The target is a site-specific DNA methyltransferase from the Pasteurellaceae, an enzyme that methylates adenine. The site considered here is formed mainly by helices, with contributions from loops, and mixes hydrophobic with polar and charged side chains. The binder is a nanobody.

Target sequence: MDFEKKFTALFKSIAPQYRRSEVFYDFITIFALEFYLIIYGAQADESLRQRYQTAGEHYNEDEKQALSRLFNIIVEALEHKTYDFLGSVFMSLDLGDQYKAQYFTPSHIAHLMAAVTLSDCHSLIKKRGFLTLQEPTCGSGVMIIEAYNYLREEDFNPQQQMWAQARDLDFTAALMCYIQMTLLHIPGEVIIGNTLKDEVNYHLYTPAHIMGNWNKKLESADSYTEAEYQVIEPEPVEEPPLDIDWENEPMFY

Starting nanobody: QVQLVESGGGLVQPGGSLRLSCAASGSIIGLSEMGWYRQAPGKQRELVAHIGFLDVTNYADSVKGRFTISRDNAKNTVYLQMNSLKPEDTAVYYCNEKSRRRLARLSGGPEGYDSWGQGTQVTVSS

Modelled complex:
């Protein structure tokens, strides 16, 4: 089944009175922050709660039902194959040139980079029990997802043996990453913002982080480990690296 | 480990009301699709009500307008409000959490199957 075509066909029919970029931004915001608000409850950041409410107010009940069906396609796609589905779909939706420049290392390149970067993961996981990743410009999370895939190929459990910190300045990218990390049960943290002290940063821990008590795991490991694991640093793609037709590329996943 | 515990069943006269509860542990129900099913003796288990993402609900035709599914994410509990009960509503009612086994398989849970409660009996006596 071609889940990307199923997604794009349904997406085009939802709320045609709005620009496609606005509907996509609202869609990502609604579902990412729904998960965030469920996890955080009363402790949730009020600005993020307001963003969730504002995005949702644009849609009537029939449109919300359609958005829920659209989200289910993501779940089905990731259940069928683990890859950066949202990043791939986003590229196919033609939402505007500014979005395309910000997000996209192709999945097969990301997988090769993960394989190189994590080539010594057996000794690190054996010694520490898990590895940590930092993605300072995460996009939709392709590098984290392909690290997840690589660890699975190496017979590890990345839901318990990998922790990921993802950061992006762009709300839509960071929230796409949060959705996919949440659905894949990847323990970690998504940070929206930059490292400058004077700017607001939003911190979104995943359900797997909370359920796995990762604050304690990370504190205990720091007391025994002097050297931090070197993580994959995603490089921004300044130019499209290749004219690659991703639908026709073989996928090892 | 996911555990679903139903309560609130009982004996009621036709036209009466009951509210079923399903308390969950080991999972966060707001991140899942949840449902109520029922099974009368000698019958197959059938879907009664479903609540999905954004709290989008769906109902069997036989209960539309009479039953309401809802959830309280803070209490991690799903409800089924049953009004205008009829003798044909007599059944064991089961709470269900839709499996995301492929997405969560590596965490060590059982693969490929939904989580179910033990059931609660609802009897509508004529």
């Amino acid at each position: 089944m071609d889940f990307e075509k199923k997604f794009t066909a349904l997406f085009k029919s939802i709320a045609p009175q709005y620009r496609r970029s606005e509907v996509f931004y609202d869609f990502i915001t609604i579902f990412a922050l729904e998960f965030y608000l469920i996890i955080y409850g009363a402790q949730a950041d009020e600005s993020l709660r307001q963003r969730y409410q504002t995005a949702g107010e644009h849609y009537n009940e029939d449109e919300k039902q359609a958005l829920s069906r659209l989200f289910n396609i993501i779940v089905e796609a990731l259940e069928h194959k683990t890859y950066d589905f949202l990043g791939s779909v986003f590229m196919s939706l033609d939402l505007g040139d500014q979005y395309k420049a910000q997000y996209f290392t192709p999945s097969h390149i990301a997988h090769l980079m993960a394989a190189v970067t994590l080539s010594d993961c057996h000794s690190l996981i054996k010694k520490r029990g898990f590895l940590t990743l930092q993605e300072p410009t995460c996009g939709s999370g392709v590098m984290i997802i392909e690290a997840y895939n690589y660890l699975r190929e190496e017979d590890f459990n990345p839901q318990q043996q990998m922790w990921a910190q993802a950061r992006d300045l762009d709300f839509t990218a960071a929230l796409m990453c949060y959705i996919q990390m949440t659905l894949l049960h990847i323990p970690g943290e998504v940070i929206i913002g930059n490292t400058l002290k004077d700017e607001v940063n939003y911190h979104l821990y995943t359900p797997a982080h909370i359920m796995g008590n990762w604050n304690k795991k990370l504190e205990s490991a720091d007391s025994y480990t002097e050297a931090e694991y070197q993580v994959i640093e995603p490089e921004p793609v300044e130019e499209p690296p290749l004219d690659i037709d991703w639908e026709n590329e073989p996928m090892f996943y | 480990q996911v555990q679903l515990v139903e309560s609130g069943g009982g004996l009621v006269q036709p036209g009466g009301s009951l509210r079923l509860s399903c308390a969950a542990s080991g999972s966060i129900i707001g991140l899942s699709e949840m449902g109520w099913y029922r099974q009368a003796p000698g019958k197959q288990r059938e879907l009664v009500a479903h609540i999905g993402f954004l709290d989008v609900t769906n109902y069997a035709d036989s209960v539309k307008g009479r039953f309401t599914i809802s959830r309280d994410n803070a209490k991690n509990t799903v409800y089924l409000q049953m009004n205008s009960l009829k003798p044909e509503d007599t059944a064991v009612y089961y709470c269900n959490e839709k499996s995301r086994r492929r997405l969560a398989r590596l965490s060590g849970g059982p693969e490929g199957y939904d989580s179910w409660g033990q059931g609660t009996q609802v009897t509508v006596s004529s």

All structures and outcomes are computed rather than measured, with each mutation's effect inferred from a predicted interface. Each mutant is made from and compared with the reference, the best design so far. Numbering is sequential along each chain and follows no antibody scheme.

## Mutant 1: R102E and L106I

The model suggests that R102E with L106I lowers affinity, so the starting nanobody remains the reference. In CDR3, Arg102 rests against target Glu79, whereas Glu102 only grazes target Gln159. Ile106 stays on much the same patch as the leucine but loses its backbone hydrogen bond to target Asn157. That loss, or repulsion between the glutamates, could account for the decline.

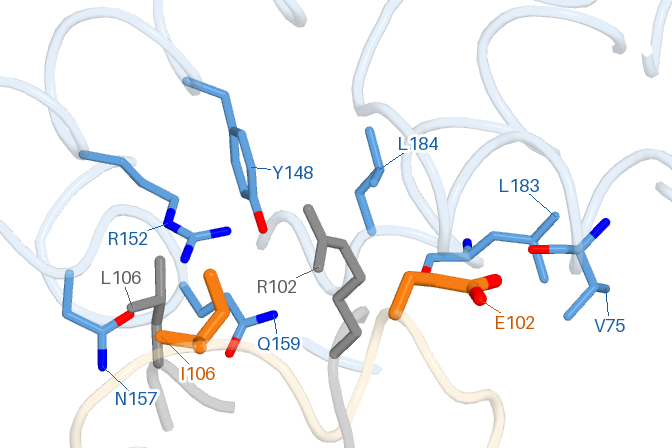
L106I and R102E, with old side chains gray and new ones orange, near target residues in blue, including Arg152, Asn157 and Gln159. Dashes in these pictures mark polar contacts in a single prediction; only those that persist from model to model count as bonds in the text.

## Mutant 2: L54K and R100H

The predicted effect of L54K with R100H on binding is strongly detrimental. In the reference, Leu54 of CDR2 lies against target Ile30, Phe31 and Lys64, and Arg100 of CDR3 meets target Val75. The mutant cannot be placed reliably. A lysine would plausibly be unwelcome among hydrophobic groups and beside another lysine, although the histidine may also contribute.

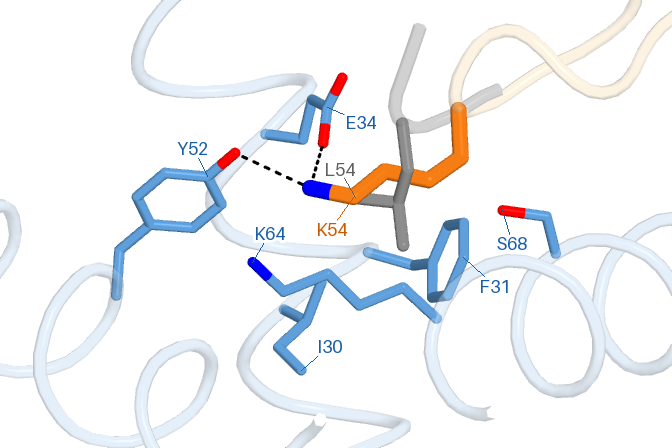
L54K beside target Ile30, Phe31, Glu34 and Lys64.

## Mutant 3: V56L and S107G

V56L with S107G is computed to be neutral for binding and is not retained. In CDR2, Leu56 keeps the valine's contact with target Gln65 and exchanges Ser68 for Lys64. In CDR3, Gly107 gives up a backbone hydrogen bond to target Gln159. Binder Phe53 also loses its links to target Ser68 and Val75, and the contacts do not explain why these losses cost so little.

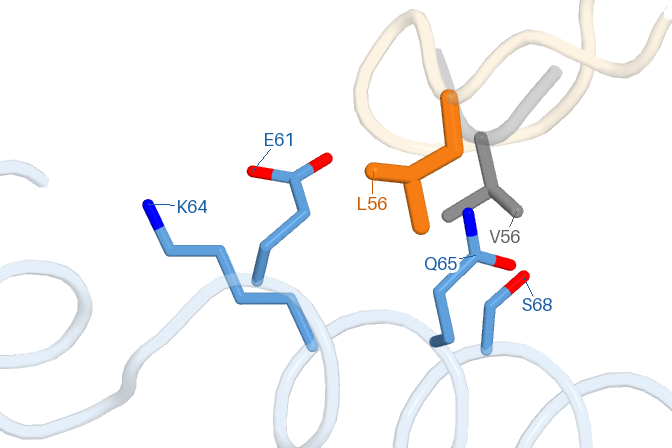
V56L beside target Glu61, Lys64, Gln65 and Ser68.

## Mutant 4: L54Y

For L54Y, the model returns improved binding, and this mutant becomes the reference. Tyr54 preserves the leucine's contacts with target Ile30, Phe31 and Lys64, reaches target Tyr52, and forms a backbone hydrogen bond to target Glu34. The aromatic ring probably fills this largely hydrophobic pocket more completely.

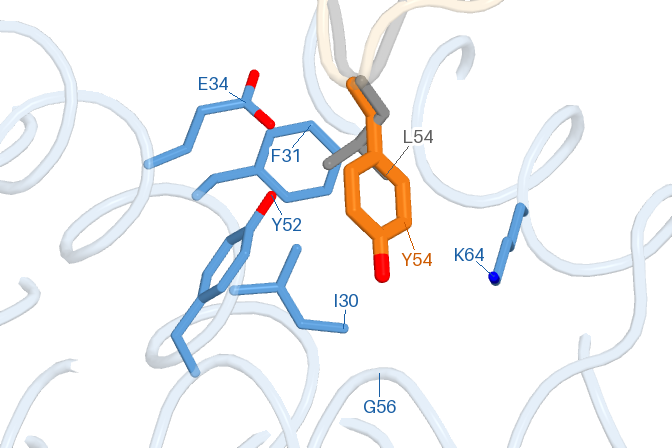
L54Y among target Ile30, Phe31, Glu34, Tyr52 and Lys64.

## Mutant 5: Y54L and S107L

The model suggests that Y54L with S107L leaves affinity far lower than before. Leu54 retains the bond to target Glu34 but lacks the tyrosine's contacts with Tyr52 and Lys64. Leu107 settles against target Arg152, Asn157 and Pro158, where serine merely brushes Asn157. The nanobody shifts, and its Arg100 leaves target Val75. Removing the ring probably contributes to the loss, which the new CDR3 packing does not offset.

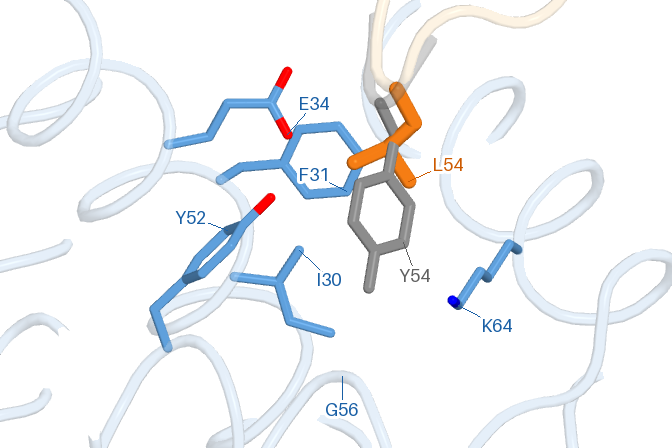
Y54L among target Ile30, Phe31, Glu34, Tyr52 and Lys64.

## Mutant 6: Y54W and L103A

The computed effect of Y54W with L103A is favorable, and both mutations are carried forward. Trp54 loses target Tyr52 but adds packing against Glu34, Gly56 and Leu67, while binder Thr57 gains a backbone hydrogen bond to target Gln65. Position 103 in CDR3 makes only glancing contacts as either leucine or alanine. The broader indole ring is an attractive explanation, though its effect is not isolated.

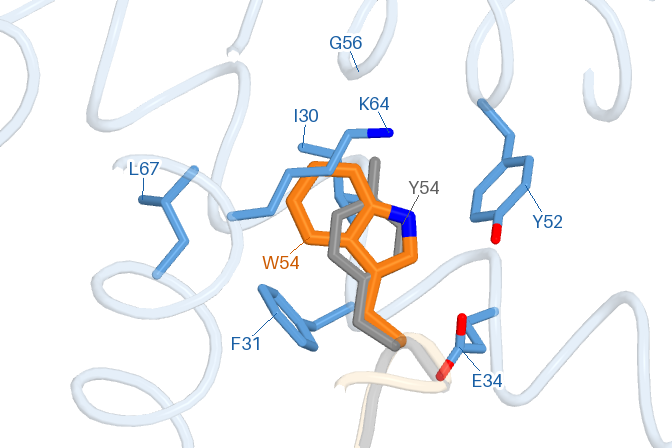
Y54W among target Ile30, Phe31, Glu34, Gly56, Lys64 and Leu67.

## Mutant 7: L31Q and R105I

L31Q with R105I is predicted to be severely destabilizing for binding. Leu31 of CDR1 sits on target Phe35, Ile38 and Pro207, whereas Arg105 of CDR3 scarcely reaches target Gln159. No dependable arrangement emerges for the mutant. Placing a polar amide on a nonpolar patch seems the likelier cause, since it would shed water without finding good hydrogen-bond partners.

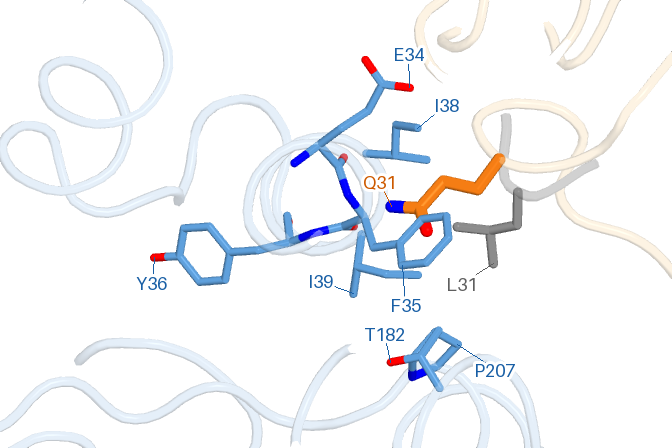
L31Q, laid onto the reference pose, near target Phe35, Ile38 and Pro207.

## Mutant 8: D55Q and A104G

Modelling D55Q with A104G gives impaired binding. Position 55 in CDR2 only skims target Glu34 with either side chain. In CDR3, Gly104 loses the alanine's backbone hydrogen bond to target Gln159, and Leu106 parts from target Asn157. Glycine may loosen the loop, and a new salt bridge from binder Arg100 to target Glu79 is not enough to compensate.

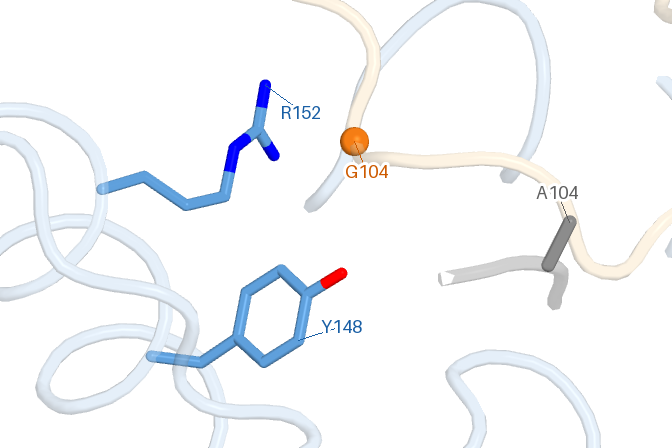
A104G near target Tyr148 and Arg152, with the reference laid onto the new pose.

## Mutant 9: R102A and Y113E

The model suggests that R102A with Y113E raises affinity, and the pair enters the reference. Arg102 hydrogen-bonds to target Glu79 and Gln159 but also brings its positive charge close to target Arg152. Ala102 has no persistent contact, nor does either residue at CDR3 position 113.

Relief of repulsion may outweigh the lost bonds. With both Arg152 and Glu79 nearby, either charge could be awkward here, which would also fit the earlier R102E mutant. An indirect contribution from Y113E remains possible.

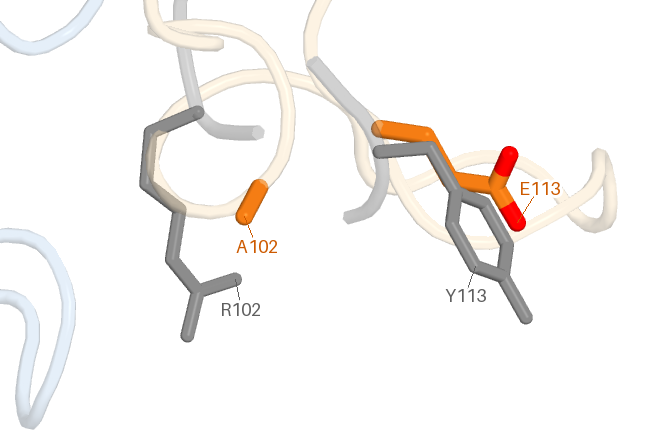
R102A and Y113E, with the reference laid onto the new pose and no target residue near enough to draw.

## Mutant 10: E33D and L106V

The modelled effect of E33D with L106V on binding is detrimental. Position 33 in CDR1 stays in marginal contact with target Asn72. Leu106 spans target Tyr148, Arg152 and Pro158, whereas the shorter valine meets only Asn157. Both isoleucine and valine may suit this position poorly because they branch next to the backbone, but neither is tested alone.

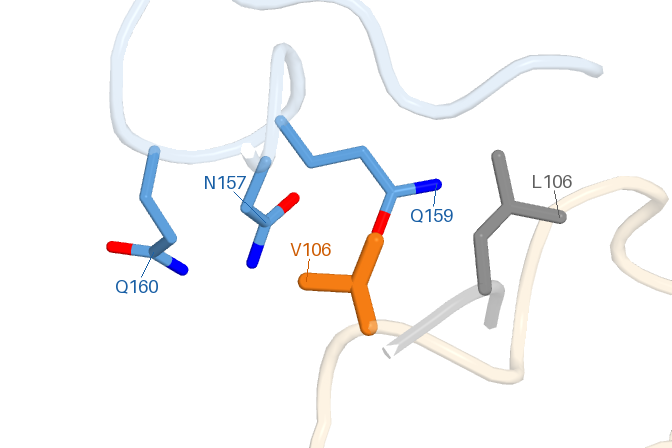
L106V near target Asn157, Gln159 and Gln160, with the reference laid onto the new pose.

## Mutant 11: G112P

G112P is predicted to be neutral for binding, and the reference stands. Neither glycine nor proline at this CDR3 position makes lasting contact with the target. The loop appears to tolerate a more restricted backbone here without profiting from it.

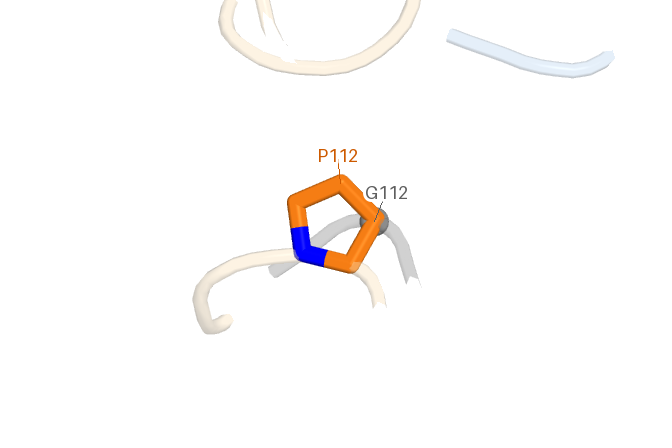
G112P, with no target residue close enough to show.

## Mutant 12: L31S and W54I

For L31S with W54I, the model returns greatly impaired binding. The mutant has no trustworthy placement, so its contacts are unknown. Serine removes the nonpolar surface that Leu31 offers target Phe35 and Pro207, and isoleucine is much smaller than the tryptophan lodged by target Ile30, Phe31 and Leu67. Both hydrophobic footholds are probably weakened at once.

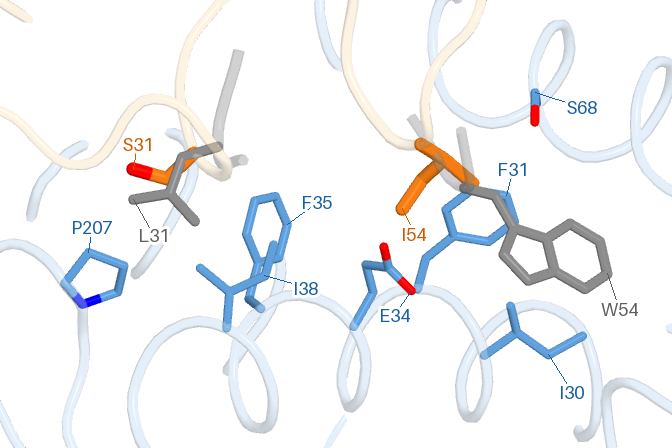
W54I and L31S near target Ile30, Phe31, Phe35 and Pro207.

## Mutant 13: G30I

The model suggests that G30I leaves affinity much lower. Ile30 of CDR1 presses against target Ile38, which glycine hardly reaches, and hydrogen bonds appear to target Asn72 and Tyr52. However, binder Phe53 leaves target Phe35, and the backbones of Trp54 and Thr57 lose their bonds to target Glu34 and Gln65. The added bulk, or the loss of glycine's flexibility, appears to unseat CDR2.

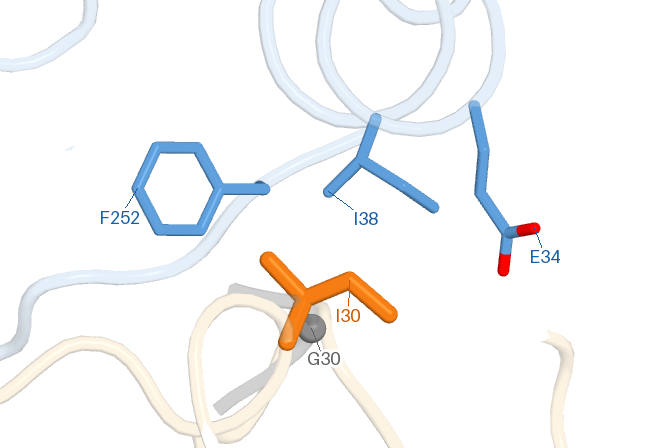
G30I near target Glu34, Ile38 and Phe252.

## Mutant 14: S99V and G112P

The predicted effect of S99V with G112P is favorable, and both join the reference. Position 99 in CDR3 only brushes target Glu79 before and after, and Pro112 has no stable contact, but binder Ala103 gains a backbone-to-backbone hydrogen bond with target Leu183. Since G112P alone is neutral, the gain points to Val99, by itself or together with the proline, perhaps through shaping of the loop.

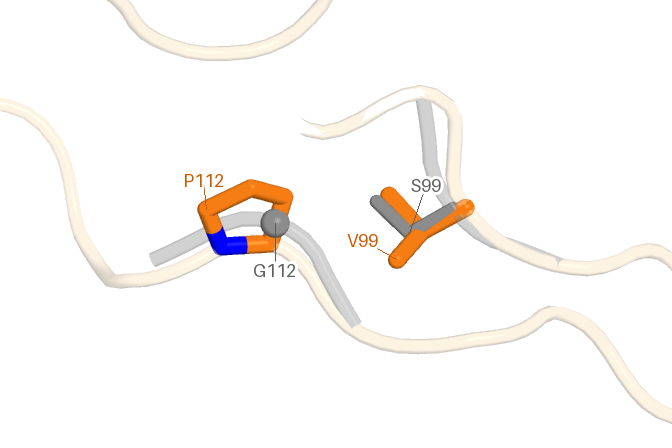
S99V and G112P, with no target residue within drawing range.

## Mutant 15: F53Y and W54R

F53Y with W54R is computed to be strongly destabilizing for binding. In the reference, Phe53 nests among target Phe31, Phe35, Phe71, Asn72 and Val75, next to the pocket holding Trp54. The mutant yields no credible complex. Both mutations add polarity to this hydrophobic region, and arginine, like lysine earlier, would bring positive charge toward target Lys64.

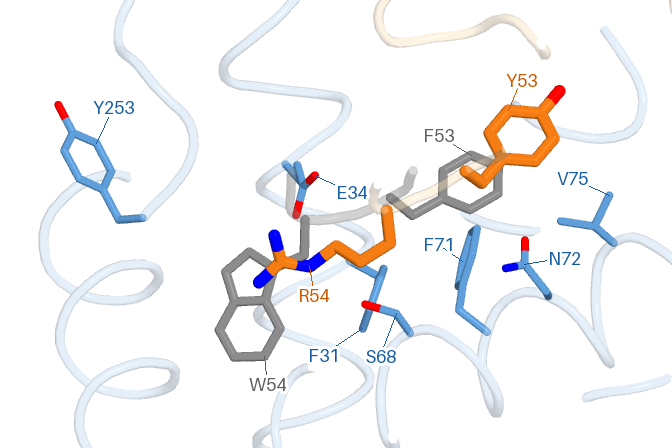
W54R and F53Y near target Phe31, Glu34, Ser68, Phe71 and Val75.

## Mutant 16: F53Y and D55V

Modelling F53Y with D55V gives impaired binding, and neither is kept. Tyr53 loses the phenylalanine's contacts with target Phe31 and Asn72. Val55 removes a negative charge near target Glu34 and engages target Lys64 and Gln65, but neighboring Trp54 loses its backbone bond to Glu34. The added hydroxyl may fit poorly, or the valine may distort the loop; the pair does not distinguish these.

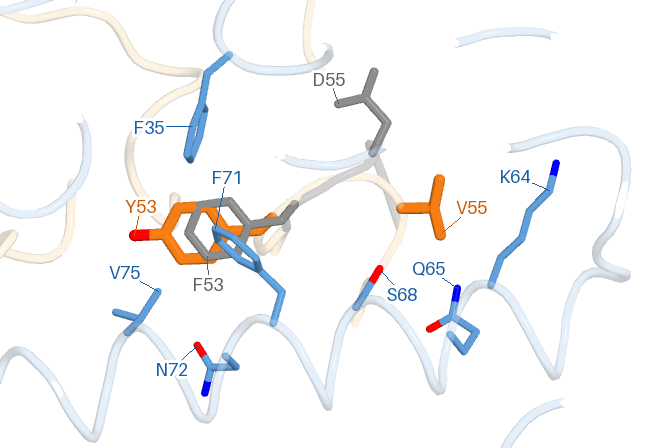
F53Y and D55V near target Phe35, Lys64, Gln65, Phe71 and Val75.

## The resulting design

The best design is mutant 14, which carries L54W, S99V, R102A, L103A, G112P and Y113E. It is predicted to bind far better than the starting nanobody, and its interface is modelled with confidence.

Final sequence: QVQLVESGGGLVQPGGSLRLSCAASGSIIGLSEMGWYRQAPGKQRELVAHIGFWDVTNYADSVKGRFTISRDNAKNTVYLQMNSLKPEDTAVYYCNEKVRRAAARLSGGPEPEDSWGQGTQVTVSS

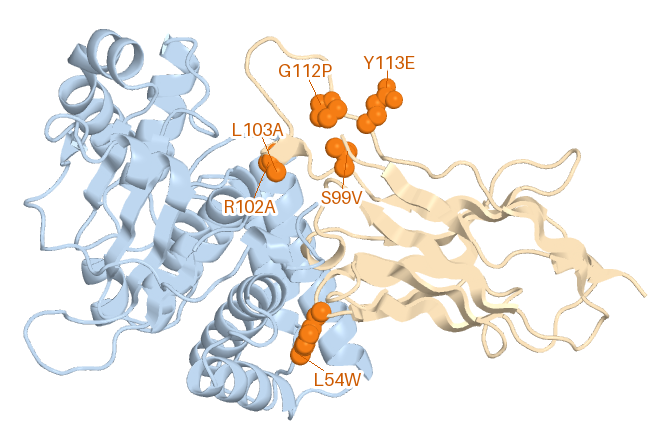
The whole final complex, with the target pale blue, the binder pale orange and side chains that differ from the start as orange spheres.

The predictions favor an interface built around aromatic residues in CDR2. Phenylalanine at 53 suits the cluster of target Phe31, Phe35, Phe71 and Val75. A large ring at 54, tryptophan in the best design, fills the pocket lined by target Ile30, Phe31, Tyr52 and Leu67. Backbone hydrogen bonds to target Glu34, Gln65 and Ser68 secure this loop. CDR1 adds nonpolar support, with Leu31 on target Phe35 and Pro207 and Ile28 on target Met211, while position 30 fares better as glycine.

In CDR3, the favored combination has valine at 99, alanines at 102 to 104 and leucine at 106. The small side chains may let the backbone approach target Gln159 and Leu183 for hydrogen bonding, with Leu106 resting on target Asn157 and Gln159.

The predictions argue most directly against bulk at position 30. On the weaker evidence of paired mutations, they also disfavor polar residues at 31, tyrosine at 53, positive or smaller aliphatic side chains at 54, charge at 102, glycine at 104 and β-branching at 106. New contacts elsewhere appear to be a poor exchange for disturbing the seating of CDR2.